Designing a minibinder against a transposase IS200-like domain

The surface that the binder covers is built from helices and neighboring loops of the target, a transposase IS200-like domain-containing protein from unclassified bacteria. It is rich in lysine and arginine, with hydrophobic and small polar side chains set among them. The binder is a helical miniprotein of 70 residues. All structures and binding effects described here are computed predictions, and none has been measured.

Target sequence: MKLKKCKRFNDLNCAHELTFSCYKNQSFLTKERTRSYFIEAVVQAKEKHNFHLWAYVIMPEHVHMLIYPIYENYSISNILLSIKQSVSRKALIYLRKHNPDGLKWLATGQKHTPYRFWQDGGGYDRNVISREALIKMVDYIHNNPVRRGLVKNPEDWKWSSIKGWSGNGKGPIPIDIDSFPVI

Starting binder sequence: DEEQERRVDEANEKAMEKAKEEGIELTADMPEDEVLFIIAKLMLKLGLDDVVENILPKGDEEFLAAVRSD

Each variant is made from the best design so far, called the reference, and is compared with it. Mutations always refer to the binder. The first reference is the starting design, which the calculation cannot place reliably on the target.

The first variant combines E13R, in helix 1, with A28L, in the loop before helix 2, and it ranks lower than the start. One mutation reverses a charge and the other enlarges a hydrophobic side chain. Neither design has a dependable binding position, so there are no contacts to explain the difference. Both mutations are dropped.

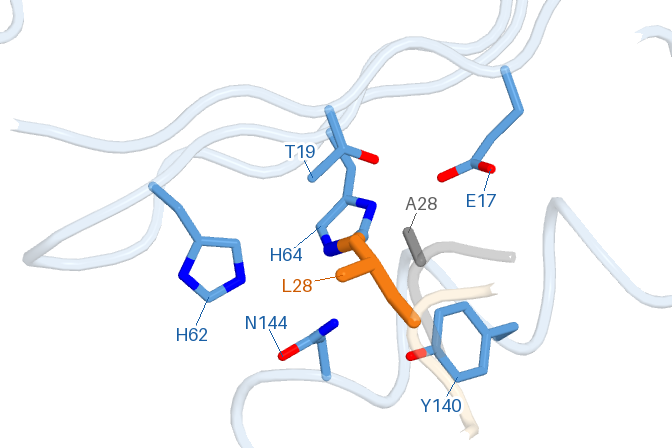
A28L is shown near target Glu17, Thr19, His62 and His64, with the old binder laid onto the new pose, the old side chain in gray, the new one in orange and target residues in blue. Here and below, any dashes link polar atoms that lie close in one sampled model; a bond that most other predictions lack is treated as absent in the text.

A28Q, made alone, is expected to help. The binder now takes up a defined position, with its Gln28 lying against target Leu80, Leu81 and Gly122. Gln28 hydrogen bonds to target Lys84 through both its backbone and its side chain, and also to the backbone of target Gly122. Glutamine has a short nonpolar stem and an amide that can donate and accept hydrogen bonds, which plausibly suits a spot where leucines adjoin exposed polar groups. This variant becomes the reference.

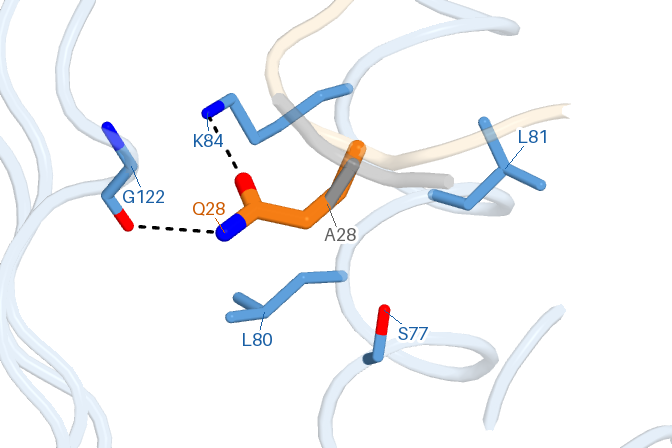
A28Q is shown with target Ser77, Leu80, Leu81, Lys84 and Gly122.

With P57L in helix 3 and F63Y in helix 4, predicted affinity rises. Binder Pro57 rests against target Arg96, whereas Leu57 only grazes it, and neither aromatic residue at position 63 holds a steady contact at this stage. Elsewhere, binder Val8 gains contact with target Ile93 and the Gln28 backbone bonds to target Ser77, while the losses include a salt bridge from binder Asp33 to target Arg96. Leucine generally suits a helix better than proline, so the benefit may be indirect, but the two mutations cannot be separated. Both are carried forward.

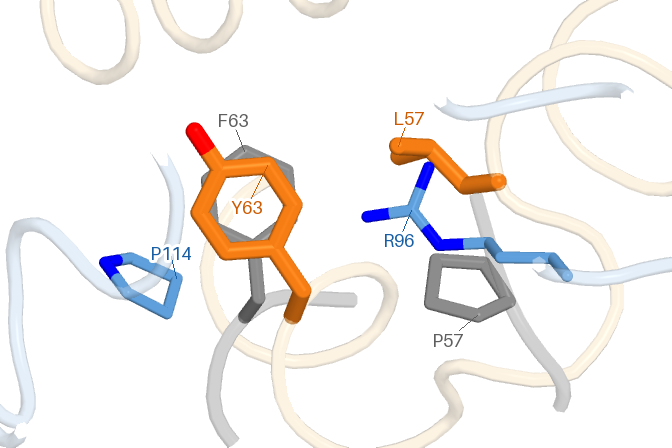
P57L and F63Y are shown with target Arg96 and Pro114, the old binder laid onto the new pose.

D33E, in helix 2, is disfavored by the calculation. Binder Asp33 sits against target Thr113 and Pro114 and hydrogen bonds to the backbone of target Tyr115. The longer Glu33 still touches this loop and reaches target Arg96 for a salt bridge, but the backbone bond disappears, as does the contact of binder Ile55 with target Ile93. The new charge pair apparently does not repay the cost of fitting a longer side chain here. The reference keeps Asp33.

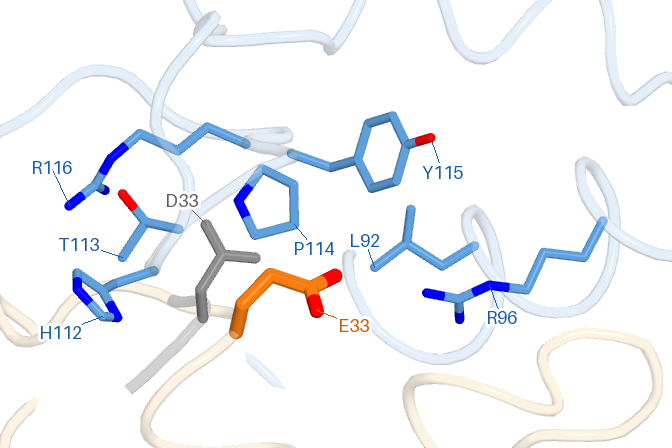
D33E is shown with target Arg96, Thr113, Pro114 and Tyr115.

The predicted effect of T27L, in the loop beside binder Gln28, is strongly negative. Thr27 only brushes target Ser77 and Leu81, yet with leucine in its place the binder no longer has a reliable position. Such light contacts do not explain so large a change. One possibility is that threonine shapes the loop that presents Gln28. The mutation is discarded.

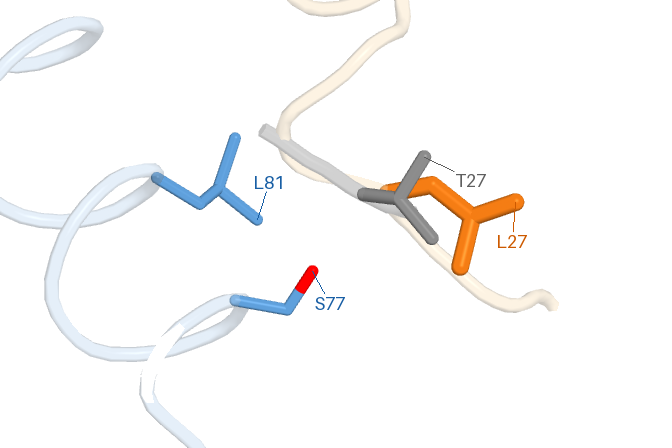
T27L is shown with target Ser77 and Leu81.

Next come E5R in helix 1 and L57R in helix 3, and the variant ranks far lower. Binder Arg5 turns a like-charge approach to target Glu40 into a salt bridge. Binder Arg57 does the reverse, pressing a positive charge against target Arg96, which leucine hardly reaches. Hydrogen bonds from binder Gln28 to target Ser77 and from binder Glu32 to target Ser88 are also lost. Repulsion at position 57 is a reasonable suspect, although the pairing leaves this unproven. Neither mutation is kept.

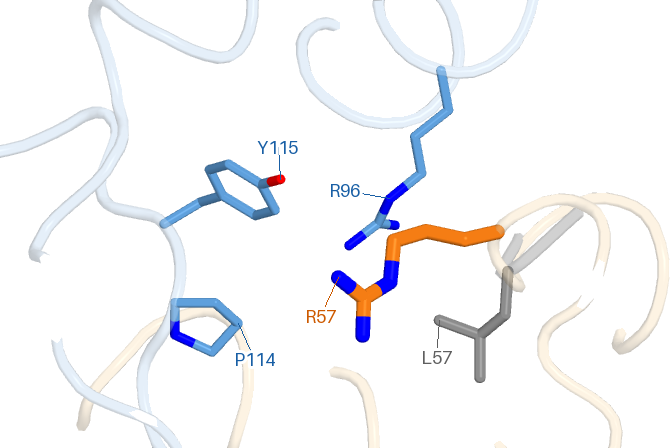
L57R is shown with target Arg96, Pro114 and Tyr115.

D33A is favored by the calculation. Alanine gives up the aspartate's hydrogen bond to the backbone of target Tyr115 and only skims target His112, Thr113 and Pro114, while binder Met16 gains contact with target Leu81. Alanine thus ranks above aspartate, and aspartate above glutamate. That order suggests that a small, uncharged side chain beside this target loop is worth more than the polar bonds an acid can make. Ala33 joins the reference.

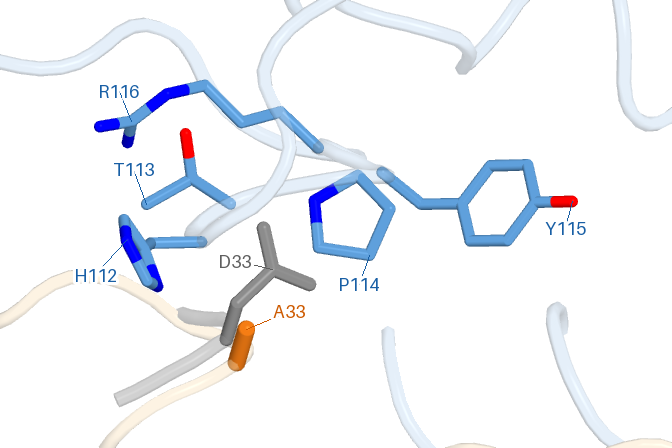
D33A is shown with the target loop from His112 to Arg116.

When D29E in the loop is paired with E32D in helix 2, predicted affinity rises. Binder Glu29 settles against target Gly122, which Asp29 scarcely meets. Binder Asp32 keeps the hydrogen bonds that Glu32 makes to the backbone of target Phe117 and Trp118, and adds a hydrogen bond to target Ser88 and a salt bridge with target Arg116. Binder Pro31, Val35 and Phe37 gain contacts, while helix 1 loses some. The shorter acid may draw helix 2 closer, but the credit belongs to the pair, and both are retained.

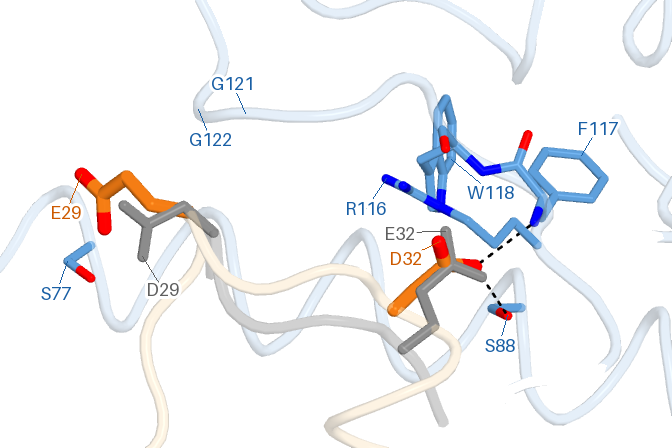
E32D and D29E are shown with target Ser88, Arg116, Phe117, Trp118 and Gly122.

T27H is expected to hurt a great deal. Like threonine, histidine makes only glancing contact with target Ser77 and Leu81. The one loss is elsewhere, a hydrogen bond that binder Tyr63 by now makes to the backbone of target His112, so the local contacts offer little explanation. Since both leucine and histidine are strongly disfavored, the binder loop probably depends on the small size or hydroxyl group of Thr27, which stays.

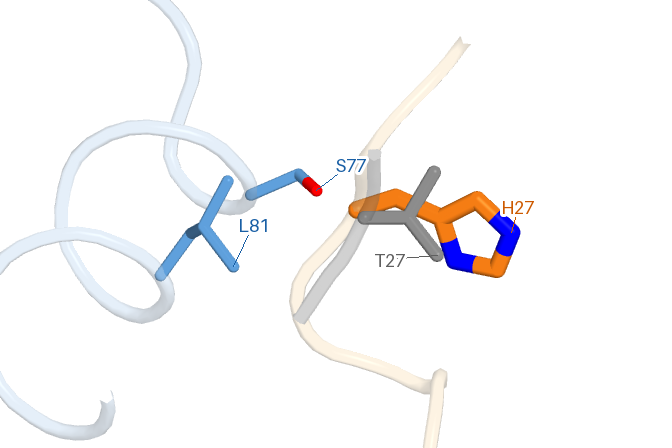
T27H is shown with target Ser77 and Leu81.

A66S, in helix 4, leaves predicted affinity about the same. Serine preserves the alanine's contact with target Lys111 and adds a hydrogen bond to target His112. A hydroxyl must give up bonds to water in order to bond to a protein, which may be why the extra interaction brings no clear gain. The reference is unchanged.

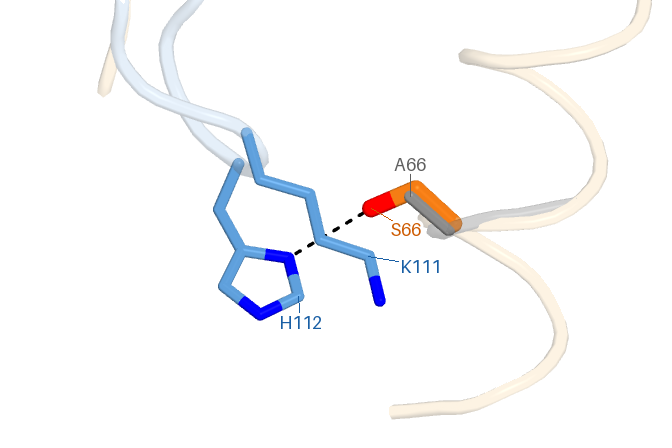
A66S is shown with target Lys111 and His112.

The L57F variant ranks lower. Phenylalanine lies more fully against target Arg96 than leucine does, but the backbone of binder Leu56 loses its hydrogen bond to that arginine, and binder Tyr63 loses its bond to target His112. Proline, arginine and phenylalanine at position 57 all lean on Arg96, and each appears in a design ranked below its leucine counterpart. Closer contact here may disturb more useful interactions nearby. Leu57 remains.

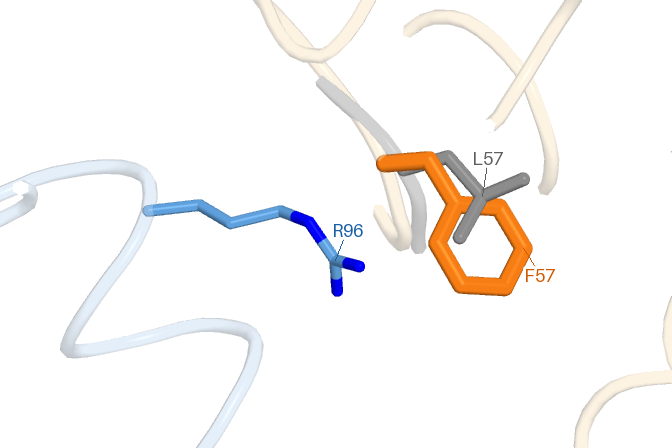
L57F is shown with target Arg96.

With D32Y, predicted affinity falls sharply. The calculation can no longer settle on where the binder sits, so no new contacts can be trusted. In the reference, binder Asp32 engages target Ser88, Arg116 and the backbone of Phe117 and Trp118. A bulky, neutral ring is unlikely to reproduce that network or to fit the same space. Asp32 is kept.

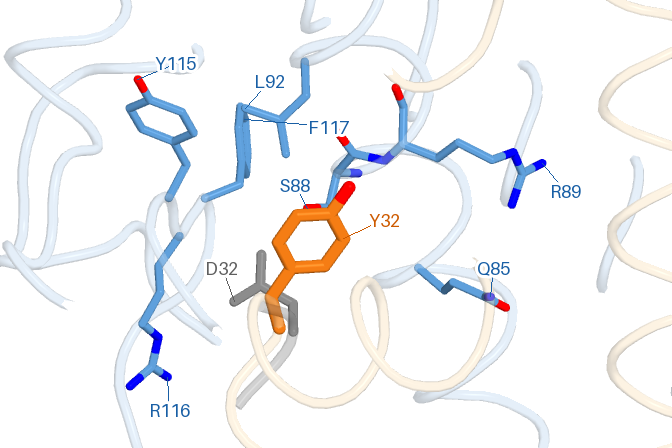
D32Y is shown near target Ser88, Arg89, Arg116 and Phe117, the variant laid onto the earlier design's pose.

E29K in the loop, together with I39V in helix 2, is strongly disfavored by the calculation. In the reference, binder Glu29 rests on target Gly122 and binder Ile39 just reaches target Gln85, whereas the variant has no reliable placement. Lysine may be unwelcome near so basic a surface, and valine may weaken the binder's own packing, but either mutation or both could be responsible. Both are set aside.

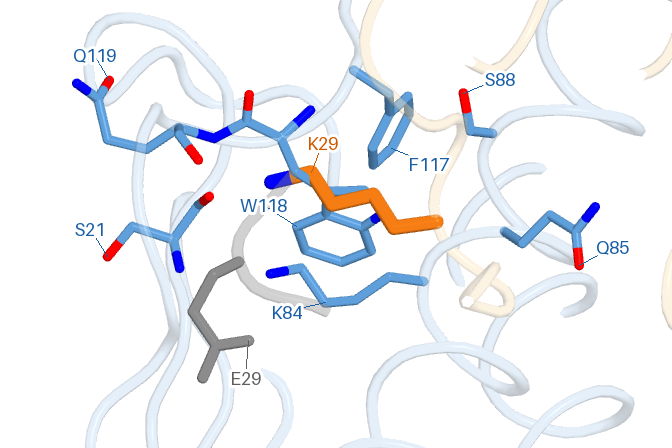
E29K is shown near target Lys84, Gln85, Ser88 and Trp118, the variant laid onto the earlier design's pose.

Combining Q28R with D70S, at the binder's C terminus, has a large negative predicted effect. Binder Arg28 keeps the backbone hydrogen bonds to target Ser77 and Lys84, but loses the side-chain bond to Lys84 and the contact with target Leu81, and it bonds to target Gly122 in place of Gly123. Binder Ser70 gives up a faint contact with target His112. Binder Tyr63 also leaves that histidine, and binder Asp60 no longer nestles against target Arg96. Arginine is probably a poor partner for a lysine, though its share of the effect is unknown. The reference stands.

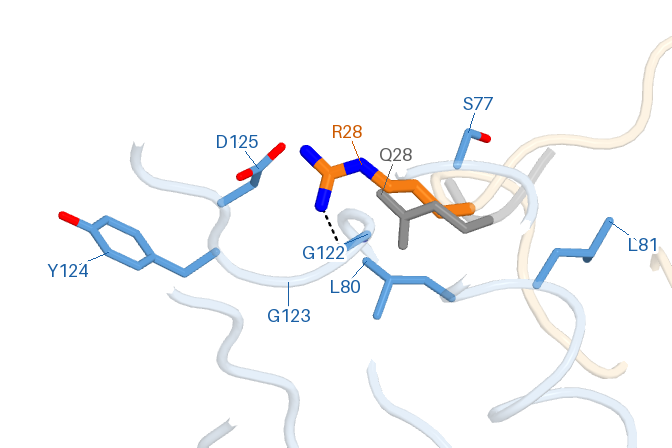
Q28R is shown with target Ser77, Leu80, Leu81, Gly122 and Gly123.

Q28A with D32E is expected to hurt. Binder Ala28 retains the backbone hydrogen bonds and the contacts with target Leu80 and Leu81, but has no amide to bond to target Lys84 or Gly123. Binder Glu32 still bonds to target Ser88 and the loop backbone, yet loses the salt bridge with target Arg116. Helix 1 regains some polar contacts, while binder Phe37 and Tyr63 lose interactions with target His112. Both mutations thin out a polar network, so both may contribute, and neither is adopted.

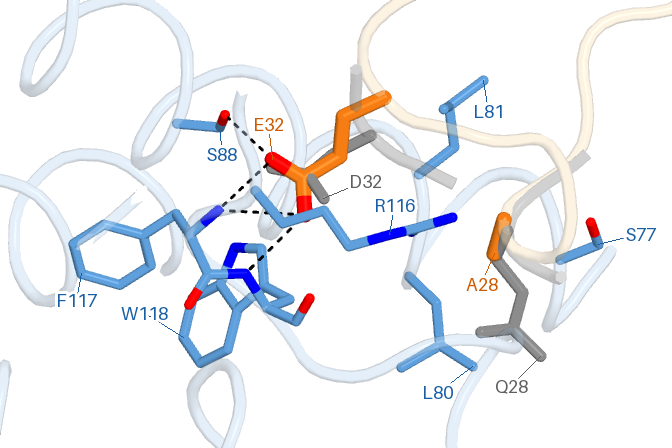
Q28A and D32E are shown with target Leu80, Leu81, Ser88, Arg116 and Trp118.

For A66V, the predicted effect is positive. Binder Ala66 touches target Lys111 alone, while valine spans both Lys111 and His112, although the backbone bond from binder Leu56 to target Arg96 is lost. Given that serine makes no clear difference, this position seems to benefit more from added nonpolar contact than from a hydrogen bond. Val66 is carried forward.

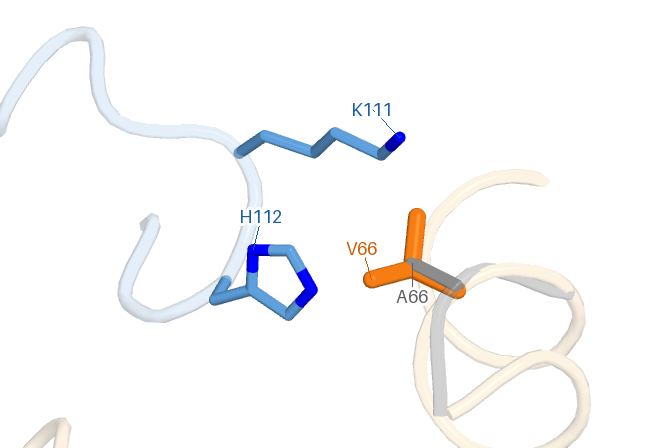
A66V is shown with target Lys111 and His112.

This variant is the best design overall, carrying A28Q, D29E, E32D, D33A, P57L, F63Y and A66V. It ranks far higher than the start, and its interface is predicted with confidence.

Final binder sequence: DEEQERRVDEANEKAMEKAKEEGIELTQEMPDAEVLFIIAKLMLKLGLDDVVENILLKGDEEYLAVVRSD

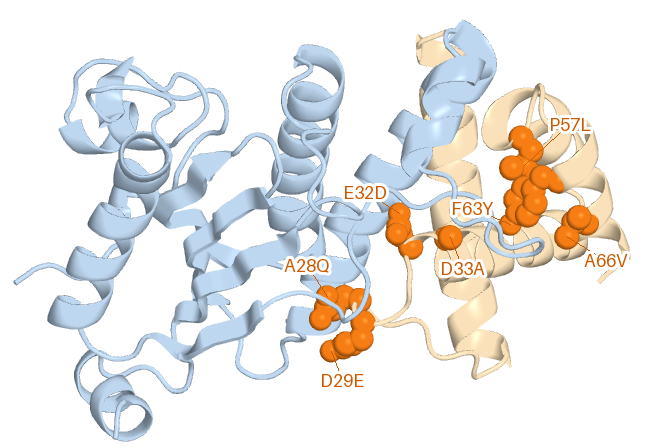
The whole final complex is shown with the target in pale blue, the binder in pale orange and the side chains that differ from the start as orange spheres.

Against this target, the predictions favor an interface centered on binder positions 28 and 32. Glutamine at 28 lies on target Leu80 and Leu81 while bonding to Lys84 and the nearby glycine backbone. At 32 they favor an acid, aspartate when paired with Glu29, that links target Ser88, Arg116 and the backbone of Phe117 and Trp118. Around these, they favor a small alanine at 33, a compact hydrophobic valine at 66, threonine at 27 and leucine at 57.

Further modelled support comes from binder Tyr63 and Phe37 on target His112, binder Val8 on target Ile93, and binder Val35 on target Leu81. Binder Asp9, Glu13 and Asp60 pair with target Arg89, Lys48 and Arg96, respectively. None of these supporting residues is tested alone.

The predictions argue against larger side chains at 27, 33 and 57, and against an aromatic ring at 32. They also suggest caution with added positive charge on the binder: every variant that introduces arginine or lysine ranks lower against this basic surface, although each carries a second mutation.